Point mutations in a minibinder and their predicted effects

The target is the amniote protein alpha-1,3-mannosyl-glycoprotein 4-beta-N-acetylglucosaminyltransferase B-like.

Target sequence: MLHKPHVNPPAKVTTSLRIFQDYTLEKVYEGIDCFWAFSPVAGDYILFTFSQPLKAEGYLFRSGNMEHPGDKLYNTTVEVLPAVETELLKDAIGQGDKVNYQTTKDGYLKIGTFDNGIAEDIISPSVGKIQAIRLSIHSNSSVWALLSEIFIKTS

Starting minibinder sequence: MKSIKERFVEKALEVLREKAPEVEIDEDAEKKLVEYRPSPDFLNYMYENKDYAIQIMIIKNDDGSKSAKVRLIYGRKTYDATLTEEDLQ

In silico complex, binder last:
């Protein structure tokens, strides 16, 4: 439907995962090949830091593929970092904007979770512009981690 | 006297050589495996070269017994096995 023409927004990608050979995050982010890494441990992450703050409307992350369907991400949350704003934002935050998302200790909003290898949802307009998306892994895994598709929808 | 983890590693390599005869696993692969412990319950042994990669994950189960999940990657093909303490006999 939208898969071939979609281009994800420019981002720097970083991870604590031990990447297998040259199956890098850049490849899956660009739609060229998969990302593939050794078994994650609790506290591992994948981080997409955007070149400039952007308004994201939704996301899809798919883990595992047909050749390796069991190499999924488990117990993994999708989190976004709201863009840092001026003193005016500090005042607006104090005005009681009712965002239902839980906040992490380091200021990320938990906007979703992987279920059966897929994390897909819209992002509430109340989030505003974001500086980063993070996939946070909360448990050790006995399987490897493979990301096969990344789709970040902007406007 | 070999520890249980050393016995799991030896058995794991034996099984992989049998399952993947077309892969020329290094004769001294046991000495090349790098050990790391991501948690109290998981102990990993890993080795990678340009042709293949091996992961042997020794898992401490809830009942105190140990098992191992063994994987060899050759190209995009995987060879998997699960070992229990009975397999070490």
């Amino acid at each position: 439907m939208l898969h071939k023409p979609h281009v994800n927004p420019p981002a720097k990608v970083t991870t604590s995962l031990r990447i297998f050979q040259d199956y890098t995050l850049e490849k899956v982010y660009e739609g060229i090949d998969c990302f593939w890494a050794f078994s994650p441990v609790a506290g591992d992450y994948i981080l997409f830091t955007f070149s400039q703050p952007l308004k994201a409307e939704g996301y899809l992350f798919r883990s595992g593929n047909m050749e390796h369907p069991g190499d999924k991400l488990y117990n993994t949350t999708v989190e976004v970092l709201p863009a840092v704003e001026t003193e005016l934002l500090k005042d607006a935050i104090g005005q009681g904007d009712k965002v239902n998302y839980q906040t992490t200790k380091d200021g990320y909003l938990k906007i979703g979770t992987f279920d059966n290898g897929i994390a897909e949802d819209i992002i509430s307009p109340s989030v505003g512009k974001i500086q980063a998306i993070r996939l946070s892994i909360h448990s050790n895994s006995s399987v490897w981690a493979l990301l096969s598709e990344i789709f970040i929808k902007t406007s | 006297m070999k520890s249980i983890k050393e016995r799991f590693v030896e058995k794991a390599l034996e099984v992989l050589r049998e399952k993947a005869p077309e892969v020329e696993i290094d004769e001294d692969a046991e000495k090349k495996l790098v050990e790391y412990r991501p948690s109290p319950d998981f102990l990993n042994y890993m080795y990678e070269n340009k042709d293949y990669a091996i992961q042997i994950m020794i898992i401490k189960n809830d009942d105190g017994s140990k098992s191992a999940k063994v994987r060899l990657i050759y190209g995009r093909k995987t060879y998997d096995a699960t070992l229990t303490e009975e397999d070490l006999q």

All structures and all effects on binding described here come from a predictive model, not from measurement.

The first candidate carries p.Arg76Glu, in a binder loop, and ranks about level with the starting design. The mutation reverses a charge, but neither version settles on the target in a reliable orientation, so the tie says little about which charge suits this position. The starting design remains the template, meaning the best design so far, on which each new mutation is made.

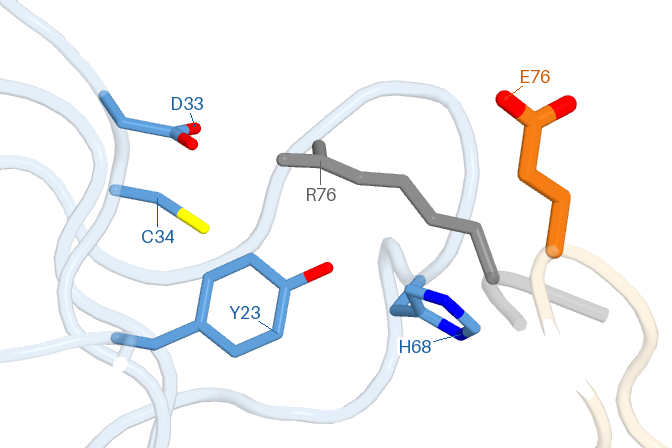
The p.Arg76Glu site with target Tyr23, Asp33, Cys34 and His68, showing the old side chain in gray, the new one in orange and target residues in blue. Here and below, any dashes link polar atoms that lie close in one sampled model; the text follows the consensus of the predictions, so the two can differ.

The mutation p.Arg71Thr, in the binder's fourth strand, is predicted to diminish binding. A long, positively charged side chain gives way to a short, neutral one. The placement of the binder is uncertain both before and after, so no particular lost contact can be blamed. Arg71 is retained.

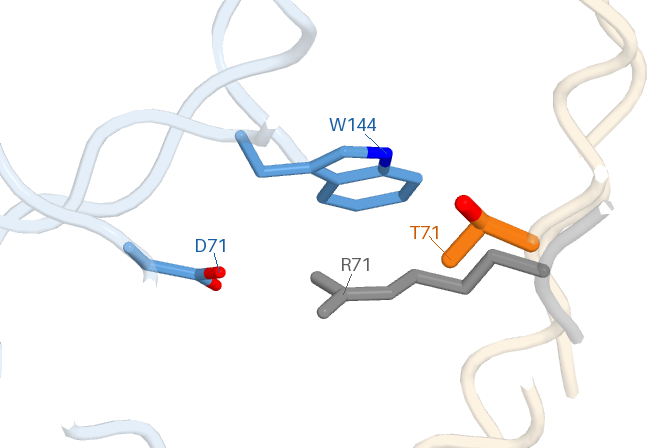
Binder mutation p.Arg71Thr with target Asp71 and Trp144.

With p.Asn49Gln, in a binder loop, predicted affinity is higher. Glutamine keeps the amide of asparagine and extends it by a methylene group. The model now places the binder with confidence, yet Gln49 makes no consistent contact with the target. The benefit may be indirect, perhaps through the conformation of the loop, but the contacts do not account for it. This candidate becomes the template.

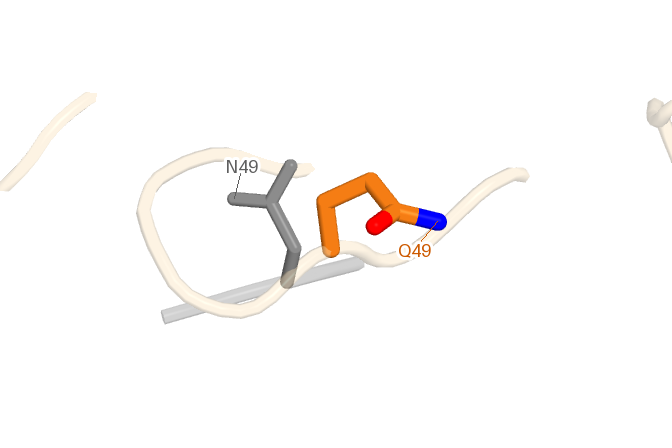
Binder mutation p.Asn49Gln, with no target residue near enough to be drawn.

The neighboring mutation p.Glu48Tyr, in the second strand, is expected to reduce affinity sharply. In the template, Glu48 forms a salt bridge with target Arg18 and lies against target Phe38. With tyrosine, the model no longer finds a dependable binding arrangement. An aromatic ring might seem a good partner for phenylalanine, but it adds bulk and removes the negative charge that probably helps to fix the binder beside Arg18. Glu48 stays.

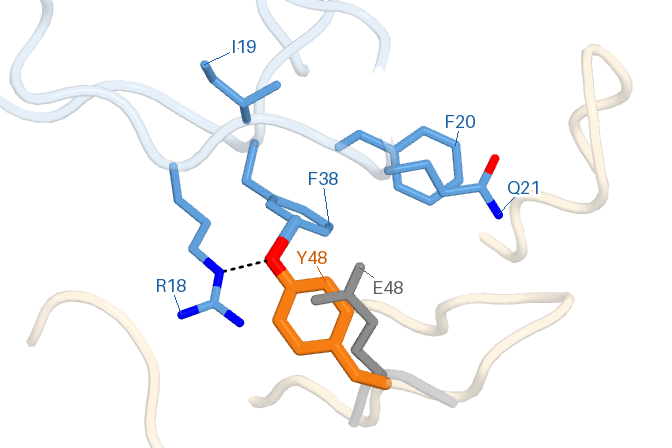
Binder mutation p.Glu48Tyr with target Arg18, Ile19, Phe20, Gln21 and Phe38.

The candidate with p.Ile73Ala, in the fourth strand, is far superior by the score. Ile73 rests against the target's aromatic residues Phe20, Trp36 and Trp144, whereas alanine touches only Phe20 and Trp144. Binder Met57 also loses its contact with target Ser141, and binder Arg76 its hydrogen bond to target Tyr23. These losses cannot themselves explain the gain. A plausible inference is that branched isoleucine crowds the rings, while a methyl group offers a nonpolar surface that lets the strand sit more comfortably. Ala73 joins Gln49 in the template.

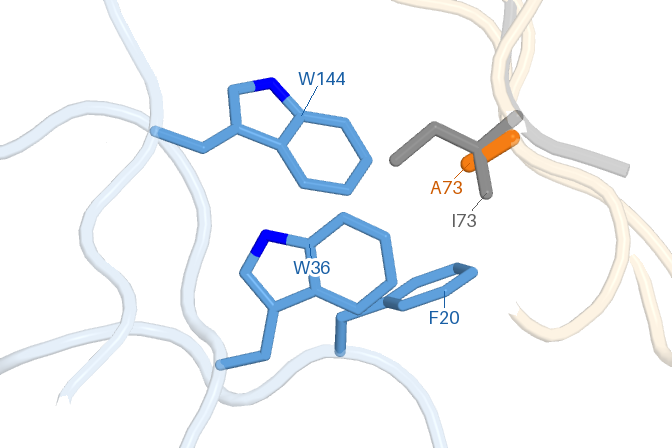
Binder mutation p.Ile73Ala with target Phe20, Trp36 and Trp144.

In the third strand, p.Gln55Gly ranks lower than the template. Gln55 hydrogen-bonds to target Ser39 and Trp144 and also leans on the tryptophan. Glycine has no side chain and keeps no lasting contact with the target. The missing interactions are a likely cause, and glycine's flexibility may also loosen the strand. The mutation is discarded.

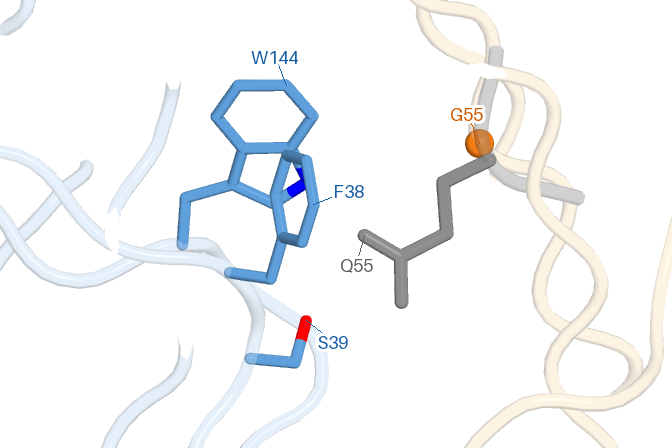
Binder mutation p.Gln55Gly with target Phe38, Ser39 and Trp144.

Predicted affinity is lower with p.Arg37Ile, in a binder loop. Arg37 lies along target Val41 and forms a salt bridge with target Asp44. Isoleucine cannot pair with the aspartate and, although hydrophobic, only grazes the valine. A new hydrogen bond from binder Lys69 to the backbone of target Ser142 apparently does not compensate. In this template, the reach and charge of arginine seem to serve better, and it is kept.

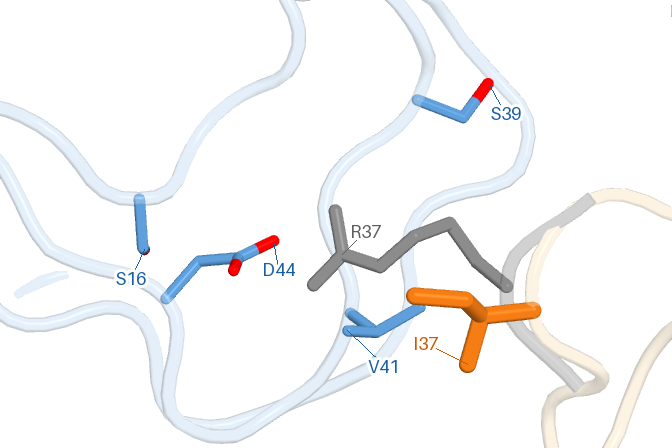
Binder mutation p.Arg37Ile with target Ser16, Ser39, Val41 and Asp44.

The mutation p.Met46Tyr, in the second strand, is expected to enhance affinity. Methionine contacts target Phe38, while tyrosine contacts both Phe38 and target Arg18. A broad aromatic ring is well suited to lying against another ring and against the flat, charged end of arginine, which may explain the improvement.

The surroundings shift as well. Binder Tyr36 moves from target Arg18 to Val41, binder Pro38 also meets Val41, and binder Gln55 gains contact with target Phe38. Binder Arg37 gives up its contacts with target Val41 and Asp44, so that salt bridge is evidently dispensable in this arrangement. The template now carries Tyr46, Gln49 and Ala73.

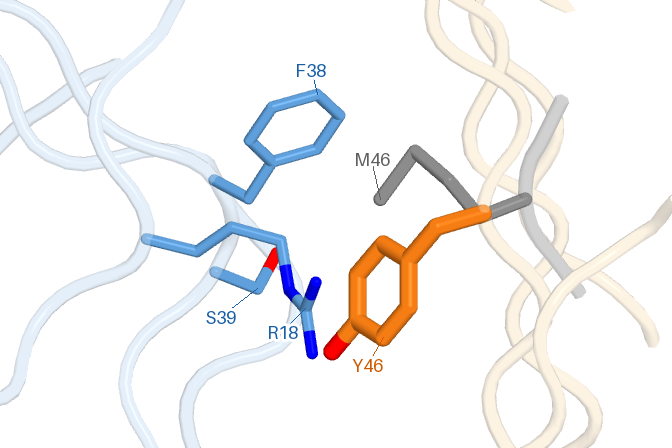
Binder mutation p.Met46Tyr with target Arg18, Phe38 and Ser39.

The loop mutation p.Asp51Asn leaves predicted affinity essentially unchanged. Both side chains merely brush target Gln21. Swapping a carboxylate for a similarly sized amide tests mainly the charge, which appears to matter little at this peripheral position. The template keeps Asp51.

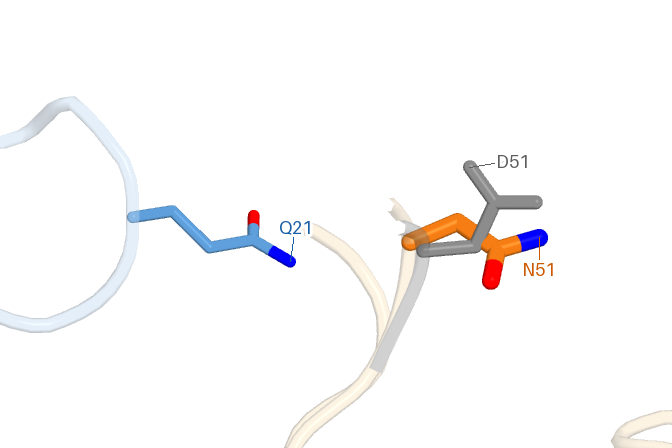
Binder mutation p.Asp51Asn with target Gln21.

The candidate with p.Gln55Asn is far inferior by the score. In the current template, Gln55 packs against target Phe38 and Trp144, and hydrogen-bonds to Trp144 and to both the side chain and backbone of target Ser39. Asparagine, a methylene shorter, keeps the packing and the bond to Trp144 but loses the bonds to Ser39.

Other contacts change with it. Binder Glu48 leaves target Phe38, and binder Lys50 loses its backbone hydrogen bond to target Gln21. Binder Tyr36 trades target Val41 for Arg18, and binder Phe42 meets target Ser141. Since glycine also fails to reach Ser39, side-chain length seems important here, and the wider rearrangement may add to the penalty. Gln55 is retained.

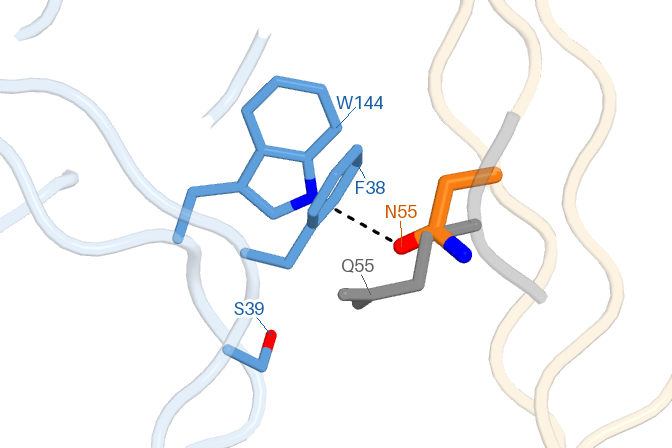
Binder mutation p.Gln55Asn with target Phe38, Ser39 and Trp144.

In the first strand, p.Tyr36Phe ranks about the same as the template. Either ring sits against target Val41. The contact is nonpolar, so the tyrosine hydroxyl presumably contributes little. With no clear gain, Tyr36 stays.

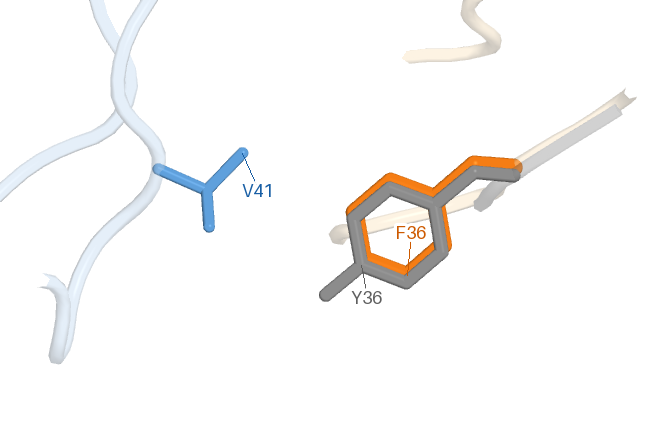
Binder mutation p.Tyr36Phe with target Val41.

The loop mutation p.Pro38Met is predicted to diminish binding. Pro38 nestles against target Val41 and Asn140, whereas the longer methionine finds no stable partner. Binder Ser39 loses its hydrogen bond to target Asn140, and binder Tyr36 shifts from target Val41 to Arg18. Binder Arg37 picks up contact with Val41 and a hydrogen bond to the backbone of target Ser16. Proline restricts the backbone, and probably holds this loop in a shape that fits the target. It remains in the template.

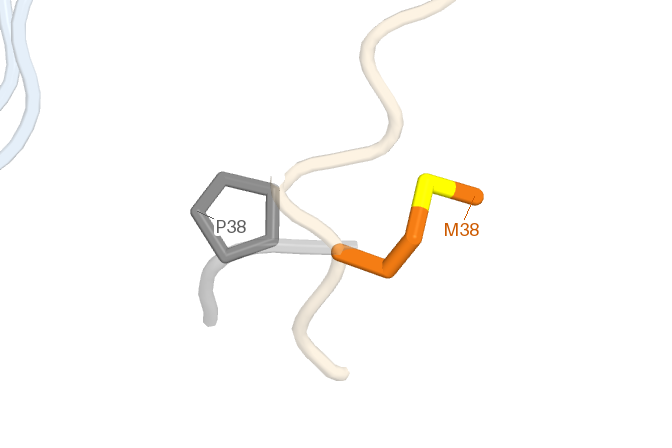
Binder mutation p.Pro38Met, with the old binder superimposed on the new pose and no target residue close enough to be drawn.

With p.Thr78Gln, in the fifth strand, predicted affinity is much lower. Thr78 packs against target Trp36 and His68. Glutamine still touches His68 and even adds a hydrogen bond to it, but loses the tryptophan. Compact, branched threonine probably fits this spot better than a long, flexible amide, and it is also a good strand former. An added hydrogen bond need not make up for lost packing. Thr78 is kept.

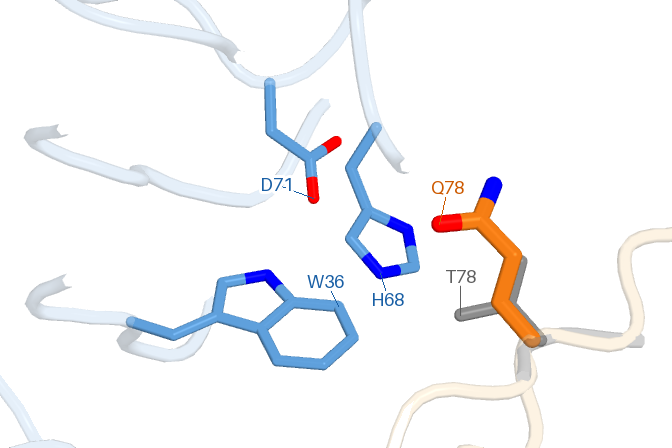
Binder mutation p.Thr78Gln with target Trp36, His68 and Asp71.

The candidate with p.Gln55Glu is on a par with the template by the score. Glutamate matches glutamine in length and preserves its packing against target Phe38 and Trp144, along with its hydrogen bonds to target Ser39 and Trp144. It adds a salt bridge with target Arg18. Binder Tyr36 leaves target Val41 to touch and hydrogen-bond with Arg18, and binder Glu48 bonds to the backbone of target Gln21.

These additions bring no net predicted gain, perhaps because a charged group is costly to strip of water. Taken with the glycine and asparagine results, the tie suggests that position 55 depends on reach and hydrogen bonding more than on charge. The template is unchanged.

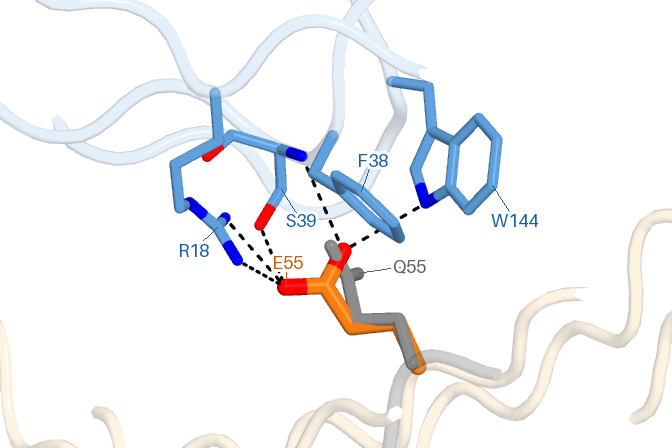
Binder mutation p.Gln55Glu with target Arg18, Phe38, Ser39 and Trp144.

In the second strand, p.Asn44Gln has little effect on predicted affinity. Asn44 scarcely reaches target Val41, while the longer glutamine hydrogen-bonds to target Arg18. Binder Tyr36 gains contact with Arg18, binder Phe42 with Val41, and binder Glu48 bonds to the backbone of target Gln21. However, binder Tyr46 loses its contact with Arg18, and binder Ser39 its hydrogen bond to target Asn140. Gains and losses appear to cancel, and Asn44 stays.

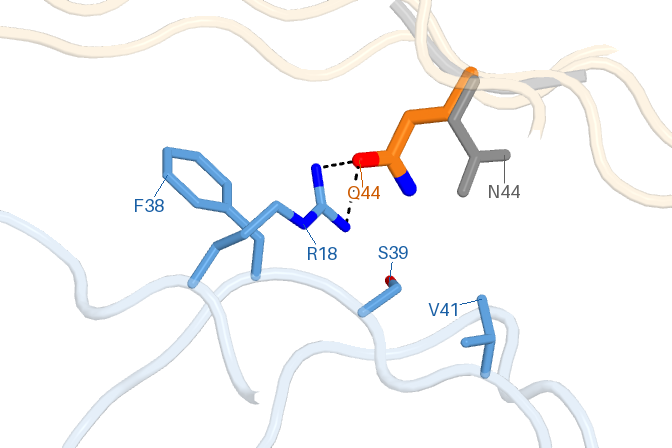
Binder mutation p.Asn44Gln with target Arg18, Phe38, Ser39 and Val41.

The best design overall combines p.Met46Tyr, p.Asn49Gln and p.Ile73Ala. It ranks far higher than the starting design, and its interface is modelled with confidence.

Final minibinder sequence: MKSIKERFVEKALEVLREKAPEVEIDEDAEKKLVEYRPSPDFLNYYYEQKDYAIQIMIIKNDDGSKSAKVRLAYGRKTYDATLTEEDLQ

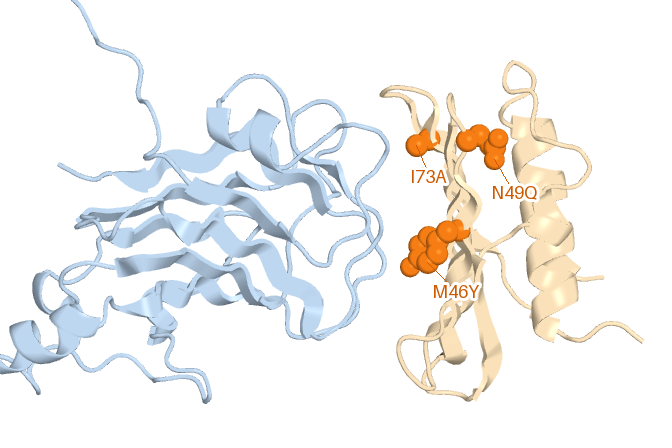
The whole final complex, with the target in pale blue, the binder in pale orange and the side chains that differ from the start as orange spheres.

Against this target, the predictions favor a close fit to the aromatic surface of Phe20, Trp36, Phe38 and Trp144, supported by well-placed polar groups. On the binder, they favor small, nonpolar alanine at 73 against Phe20 and Trp144, and compact threonine at 78 against Trp36 and His68. Target Arg18 and Phe38 are best served by an aromatic ring at binder position 46 and glutamate at 48. Position 55 needs the reach of glutamine or glutamate to bond with both target Ser39 and Trp144. Proline is preferred at binder position 38 and glutamine at 49, the latter for reasons the contacts do not reveal, while either tyrosine or phenylalanine at 36 suits target Val41.

In the final model, binder Arg71 also pairs with target Asp71, and binder Arg76 with target Asp33 and Glu67, although both arginines were varied only while the binder's placement was uncertain. The predictions argue against extra bulk at binder positions 48, 73 and 78, a shorter side chain at 55, and trading Arg37, Pro38 or Arg71 for isoleucine, methionine or threonine, respectively. They also caution against judging a mutation only by the new contacts it makes.